Designing a nanobody against the IscR-regulated protein YhgI

The target, YhgI from Porphyromonadaceae (possibly one domain of it): MTRKLPTESEIKEVLDRDVRPSLMNHSGDVQLKSIRPDGTVVVEFLGSCRFCPAALDTLESLIGGAFANSFPQSNLRVVLGGGVSDSLLSEAKRLMGKTH

The starting nanobody, numbered sequentially along its chain: QVQLVESGGGLVQPGGSLRLSCAASGITLRIAPVGWYRQAPGKQRELVARSNSGGGITYADSVKGRFTISRDNDKSTVYLQMNSLKPEDTAVYYCNIIEPDTLSLEFVISWGQGTQVTVSS

Backbone model:
């Protein structure tokens, strides 16, 4: 259990420092949209390739790595803006047979 | 809830070998990106090895040729084979899994509790 969740300011700093420069080299950008009360970080990927499959792999590596390095004691959930409903997500997890 | 438990750490002489294991529960590993990070006291946690779902593997330069990441999807386990160990490899090693959601643009970054590797010169 971490001592605290990252603040909005800390997340913005990590995005600005460690994520945005790489995205801008590829005509993309990222911004923090919100932090939910449960600690879920909602970010928006901006630019021409925001939903292409290659961008998704890059976002996991880039954002996951940056957050892992700066917030190593937090198991963070990250949503790339406009996510599906919680009920649909719960049904998908049930159909995948997760028991643990 | 994804739970990750690392094991296989310990004290080893320089030149020795260890195999770290990360048992994952609550997730099917077939598509999840997985990785090993390490953190020495007072230093930043650094990537050691990562394997994505497409089979691409990345190693830190300091461990190339000596460490090998692998996974056994049937056992939901990630491995790090560490050969030719050096005192500089001394650190707590952490398993990291990114759980994607195929129905949304979500992922969850999950960490294990770490396993200590000490290479005594």
């Amino acid at each position: 259990m971490t001592r605290k969740l990252p603040t909005e300011s800390e997340i913005k700093e990590v995005l600005d420092r460690d994520v945005r420069p790489s995205l801008m080299n590829h005509s993309g950008d990222v911004q923090l949209k919100s932090i939910r009360p449960d600690g879920t970080v909602v970010v928006e990927f901006l630019g021409s390739c925001r939903f292409c499959p290659a961008a998704l792999d890059t976002l996991e590596s880039l954002i996951g790595g940056a957050f892992a390095n700066s917030f190593p004691q937090s198991n963070l959930r990250v949503v790339l803006g406009g996510g599906v409903s919680d009920s649909l997500l719960s049904e998908a997890k049930r159909l995948m047979g997760k028991t643990h | 809830q994804v739970q990750l438990v690392e094991s296989g750490g310990g004290l080893v002489q320089p030149g020795g070998s260890l195999r770290l294991s990360c048992a994952a529960s609550g997730i099917t590993l077939r598509i999840a990106p997985v990785g090993w990070y390490r953190q020495a006291p007072g230093k930043q946690r650094e990537l050691v090895a990562r394997s994505n779902s497409g089979g691409g593997i990345t190693y830190a330069d300091s461990v190339k040729g000596r460490f090998t990441i692998s996974r056994d999807n049937d056992k939901s386990t990630v491995y790090l084979q560490m050969n030719s160990l050096k005192p500089e490899d001394t650190a707590v090693y952490y398993c990291n899994i990114i759980e994607p959601d195929t129905l949304s643009l979500e992922f969850v970054i999950s960490w294990g509790q770490g396993t200590q590797v000490t290479v005594s010169s």

Nothing here has been tested at the bench, so all structures and changes in binding are computed predictions.

1. What does L103→W + V108→F + S110→G do in the nanobody's CDR3? The variant is predicted to bind better and becomes the incumbent. V108 lay against the target's R77 alone, whereas F108 spreads over N75, L76 and R77. W103 reaches the target's K98, where leucine had no steady partner, and G110 only grazes the target's N75, as serine did. The larger rings plausibly bury more surface, though no single mutation can take the credit.

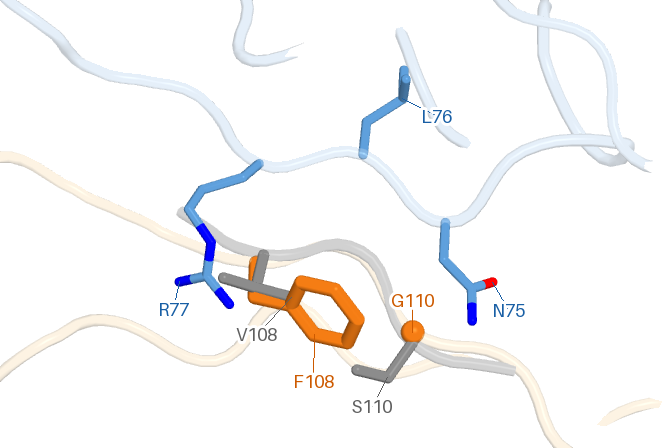
V108→F + S110→G by the target's N75, L76 and R77, with the old binder overlaid on the new pose, old side chains gray, new ones orange and target residues blue. These views use one predicted model apiece and draw its polar contacts as dashes; the discussion ignores those that don't recur across predictions.

2. How does CDR3 respond to D101→N + F107→M + F108→L? Predicted binding is far worse, and no reliable complex emerges. The incumbent's F107 rests on the target's E60, I63, G64, V78 and L80, with a backbone hydrogen bond to V78, while D101 has a backbone-mediated bond to the target's K93. Removing neighboring rings at 107 and 108 may leave this stretch poorly anchored.

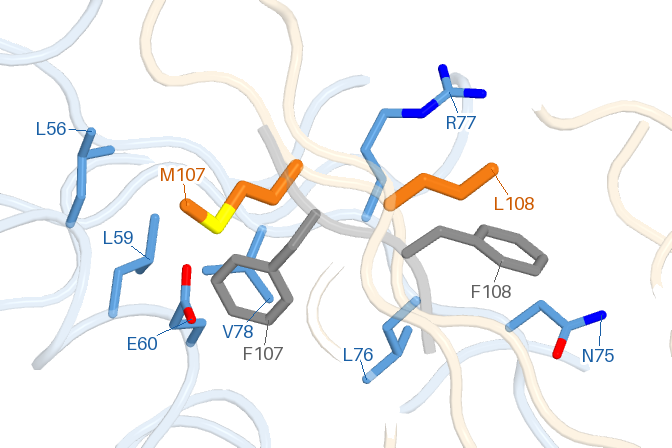
F107→M + F108→L among the target's L59, E60 and N75 to V78.

3. What comes of adding charges to CDR3 with T102→E + S104→R? This variant is predicted to bind better and takes over as incumbent. S104 had a backbone-mediated bond to the target's K93; R104 instead lies on L56 and forms salt bridges with D57 and E60. E102 has no steady partner, and threonine scarcely had one. Nearby, the binder's P100 gains the target's E60, and W103 moves from the target's K98 to K93. A positive charge facing an acidic helix is the likeliest benefit.

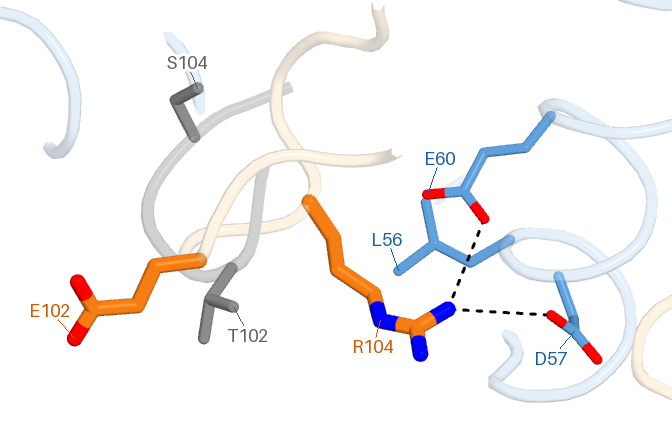
S104→R + T102→E near the target's L56, D57 and E60, with the old binder overlaid on the new pose.

4. Where does S53→K + F107→Y lead? It is predicted to bind far worse, with no dependable placement on the target. S53, in CDR2, was hydrogen-bonded to the target's D57, which ought to suit a lysine. Tyrosine, however, brings a hydroxyl to a position surrounded partly by the target's nonpolar I63, V78 and L80. That makes it the stronger suspect, although the mutations are not separated.

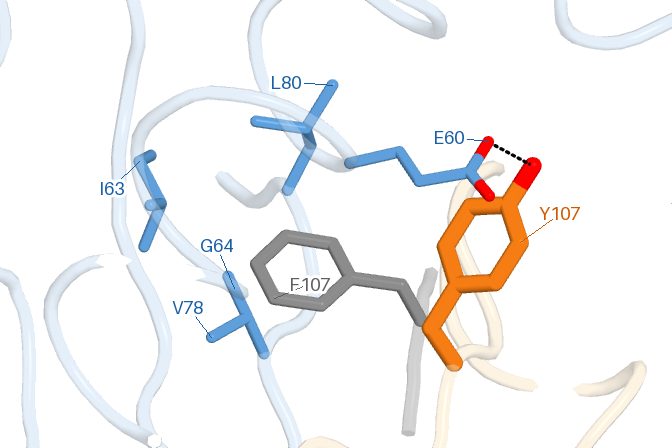
F107→Y beside the target's E60, I63, G64, V78 and L80.

5. And F107→Y + I109→L, both in CDR3? Again the prediction is far worse binding and no trustworthy complex. I109 sat on the target's G64 and F67, its backbone bonded to L76, and leucine would change its branching while staying nonpolar. Tyrosine is common to this variant and the previous one, which strengthens the case against it without clearing leucine.

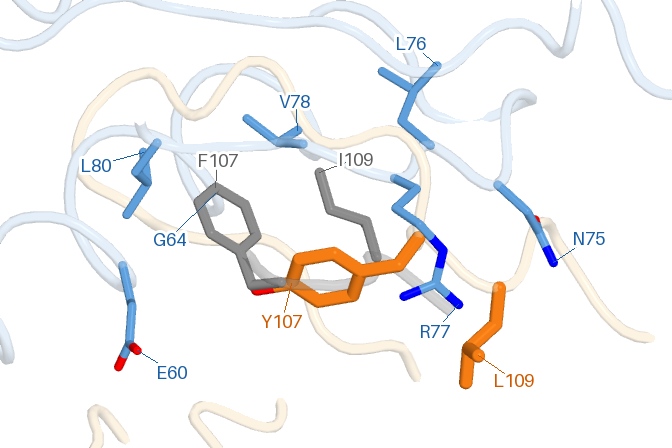
F107→Y + I109→L overlaid on the earlier pose, near the target's E60, G64, L76 and V78.

6. What follows from R104→G + E106→D + F107→W in CDR3? Binding is predicted to be far worse. Glycine gives up arginine's salt bridges to the target's D57 and E60. The shorter D106 still pairs with the target's R77 but no longer reaches V79. W107 keeps the backbone bond to the target's V78 and trades G64 for L59, while the binder's F108 loses the target's L76. Lost charge pairing and a bulkier ring could both contribute.

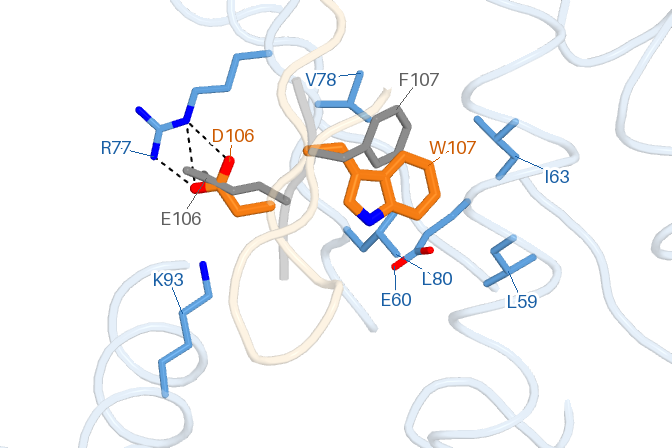
F107→W + E106→D with the target's L59, E60, I63, R77, V78 and L80.

7. How does G54→S + W103→V + R104→Y fare? The variant cannot be placed with confidence and is predicted to bind far worse. G54, in CDR2, only brushed the target's D57, but in CDR3 W103 leaned on the target's K93 and R104 paired with D57 and E60. Tyrosine offers bulk without charge, so the missing salt bridges are a reasonable, unproven explanation.

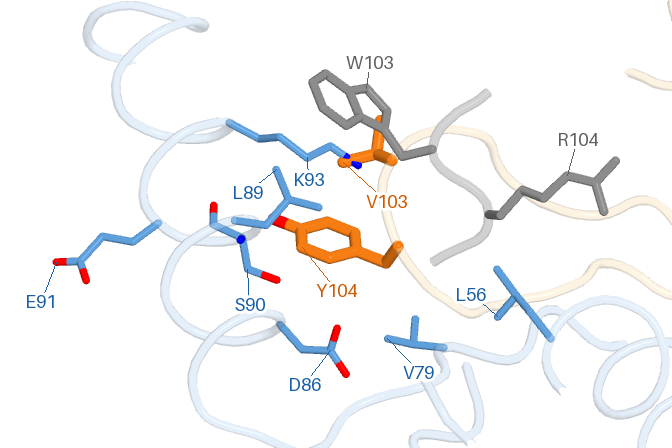
R104→Y + W103→V overlaid on the earlier pose, with the target's L56, V79, L89 and K93.

8. What about P33→L in CDR1 + I109→S in CDR3? The pair is predicted to bind worse. L33 touches the target's S61 just as proline did. S109 preserves the backbone bond to the target's L76 but loses contact with G64 and F67, and the binder's R104 loses its salt bridge to the target's E60. A helix glycine leaves a hollow that a small polar side chain probably fills poorly.

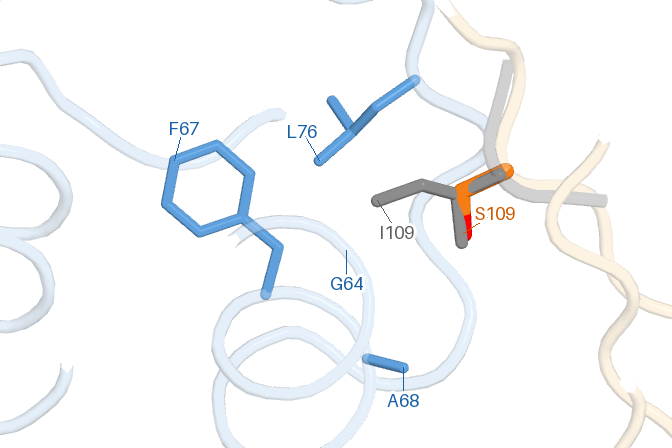
I109→S beside the target's G64, F67, A68 and L76.

9. What is the effect of W103→D + R104→V + E106→V on CDR3? Far worse binding is predicted, and the pose is unresolved. The mutations remove the ring against the target's K93, the arginine paired with D57 and E60, and the glutamate paired with R77. Valine can replace neither salt bridge, so the loop presumably loses much of its charge match.

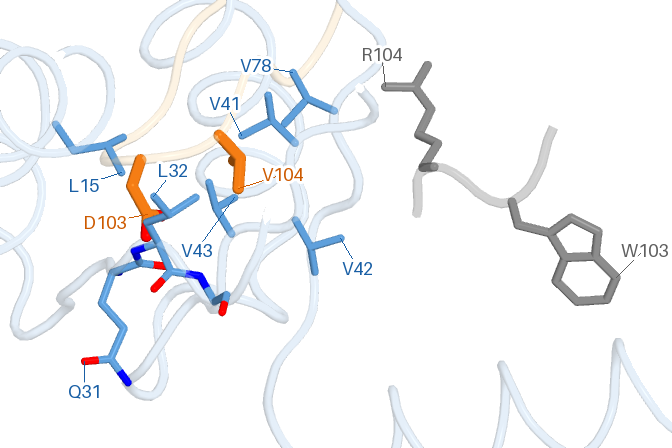
R104→V + W103→D overlaid on the earlier pose, with the target's L15, Q31 to K33, V41 to V43 and V78.

10. What happens when all three loops change, in P33→G + S53→R + F107→I? Predicted binding is better, making this the new incumbent. R53 replaces serine's hydrogen bond to the target's D57 with a salt bridge, and also lies against E60 and makes a backbone-mediated bond to it. I107 keeps the backbone bond to the target's V78 and contacts L59, E60 and V78, giving up I63, G64 and L80. G33 leaves the target's S61 and merely skims E60, and the binder's R104 loses its E60 salt bridge. CDR2 seems to be taking over the acidic patch, and a ring at 107 is evidently dispensable in this setting.

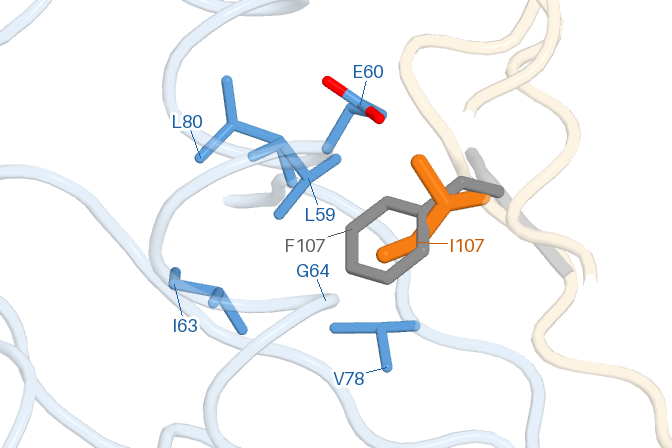
F107→I among the target's L59, E60, I63, G64, V78 and L80.

11. Where does N96→L + W103→E + I107→V leave CDR3? It is predicted to bind worse. L96 settles on the target's A68, which asparagine hardly reached, and E103 loses tryptophan's faint contact with the target's K93. Valine, a carbon shorter than isoleucine, retains the backbone bond to the target's V78 but stops packing against it. Underfilling that site may outweigh the gain, and the added negative charge could also matter.

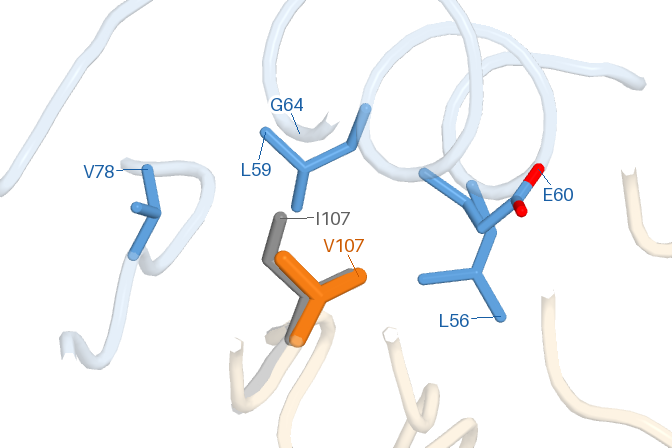
I107→V near the target's L56, L59, E60, G64 and V78.

12. What does N52→T + G54→K + G110→S bring? The variant is predicted to bind better and replaces the incumbent. In CDR2, T52 rests on the target's S61, which asparagine only grazed, and K54 adds a salt bridge to D57 where glycine had no steady contact. Restoring serine at 110 leaves its slight touch on the target's N75 unchanged. The binder's I109 loses the target's F67 and A68, so the gain more plausibly comes from CDR2's closer fit and extra positive charge.

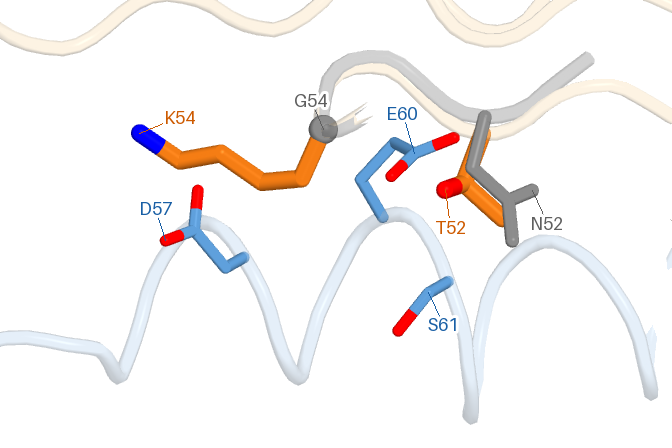
N52→T + G54→K by the target's D57, E60 and S61.

13. What is the result of R53→S + K54→Y + F108→I? Predicted binding becomes far worse, and the nanobody shifts. Both CDR2 salt bridges to the target's D57 disappear, with S53 and Y54 now meeting the target's M96 and G97. I108 contacts the target's R77 and V79 but leaves N75 and L76, and the framework's Y37 and R45 lose their packing and hydrogen bonding around the target's A68 and P72. The basic pair may help hold the whole orientation.

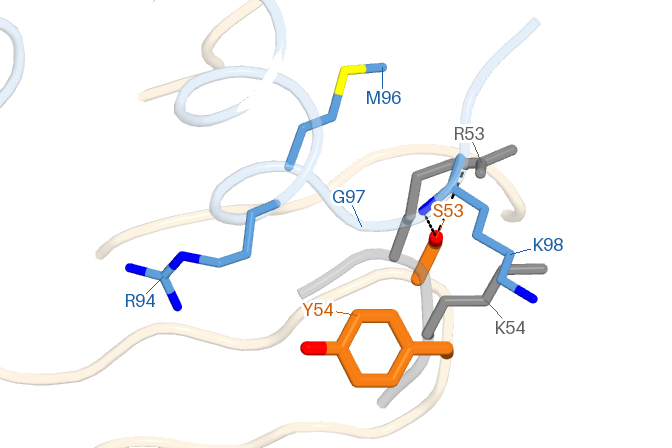
R53→S + K54→Y near the target's R94, M96, G97 and K98, with the old binder overlaid on the new pose.

14. How does the interface respond to R53→L + I107→P? No credible pose is found, and the variant is predicted to bind far worse. Leucine cannot form R53's salt bridge to the target's D57. Proline lacks an amide hydrogen and restricts the backbone, so it would likely disturb the strand pairing between binder position 107 and the target's V78.

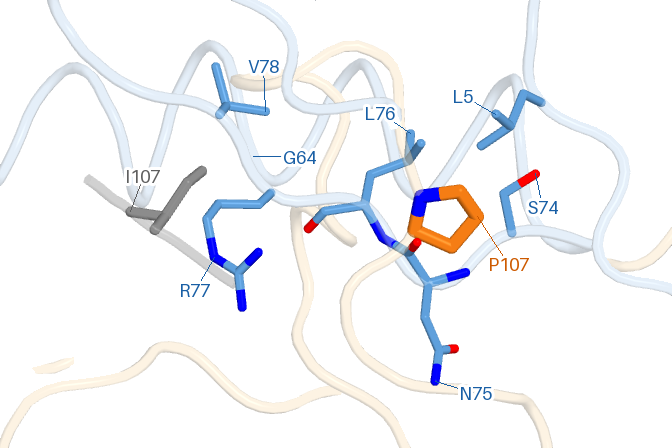
I107→P overlaid on the earlier pose, with the target's G64 and S74 to V78.

15. What about R30→S + G33→A + I107→F? The prediction is far worse binding. Neither CDR1 position has a steady partner before or after. F107 recovers its earlier contacts, including the target's I63, G64 and L80, yet the binder's T52 loses the target's S61 and R53 loses its hold on E60. Since phenylalanine served earlier incumbents, it or the new alanine may conflict with the remodelled CDR2. The contacts do not fully explain so large a drop.

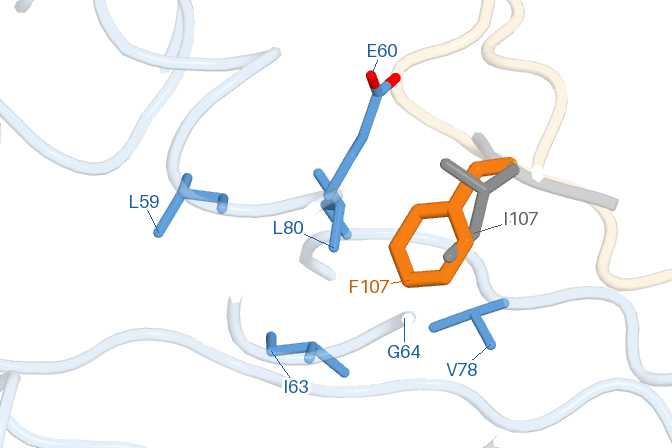
I107→F among the target's L59, E60, I63, G64, V78 and L80.

16. And I98→E + F108→Q in CDR3? These mutations are predicted to make binding far worse, leaving no reliable complex. I98 lay against the target's E60 and G64, so glutamate there would probably face a like charge. Glutamine at 108 removes the ring that covered the target's N75 to R77. Either could be responsible.

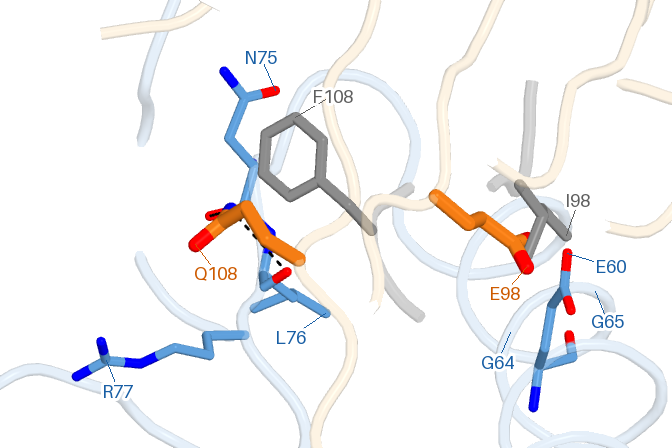
F108→Q + I98→E near the target's E60, G64, G65, N75, L76 and R77.

The best design is variant 12, which builds on variants 1, 3 and 10. It is predicted to bind far better than the starting nanobody, with a confidently modelled interface.

Its sequence: QVQLVESGGGLVQPGGSLRLSCAASGITLRIAGVGWYRQAPGKQRELVARSTRKGGITYADSVKGRFTISRDNDKSTVYLQMNSLKPEDTAVYYCNIIEPDEWRLEIFISWGQGTQVTVSS

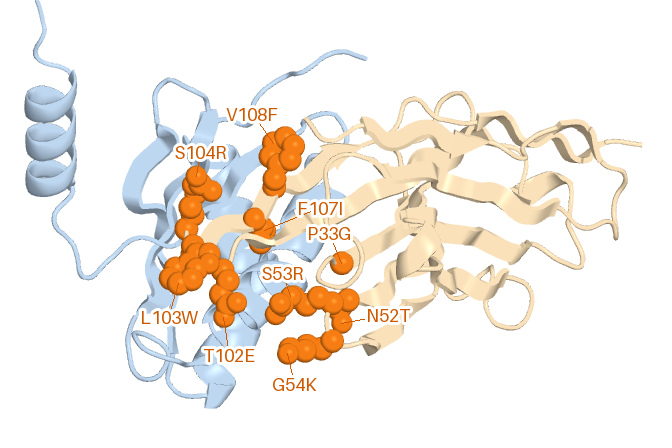
The final complex, with the target pale blue, the nanobody pale orange and side chains that differ from the start as orange spheres.

So what does this target want? The predictions favor a CDR3 that runs along its exposed strand, with the backbones of binder L105, I107 and I109 bonded to the target's L80, V78 and L76. They favor nonpolar side chains at 98, 107 and 109, an aromatic ring at 108, and glutamate at 106 to meet the target's R77. On the acidic helix they favor positive charge, supplied by binder R53 and K54 at the target's D57, with T52 against the target's S61. Binder R104 plays a similar role earlier but makes no steady contact in the final model. The framework's Y37, R45 and W111 complete the interface around the target's A68 to N75.

The predictions argue against tyrosine, tryptophan or proline at 107, against shortening isoleucine there, and against restoring phenylalanine alongside the final CDR2. They also disfavor polar replacements at 98, 108 and 109, and stripping the basic residues that face the target's D57 and E60. Every variant combines mutations, so these preferences remain inferences about individual positions.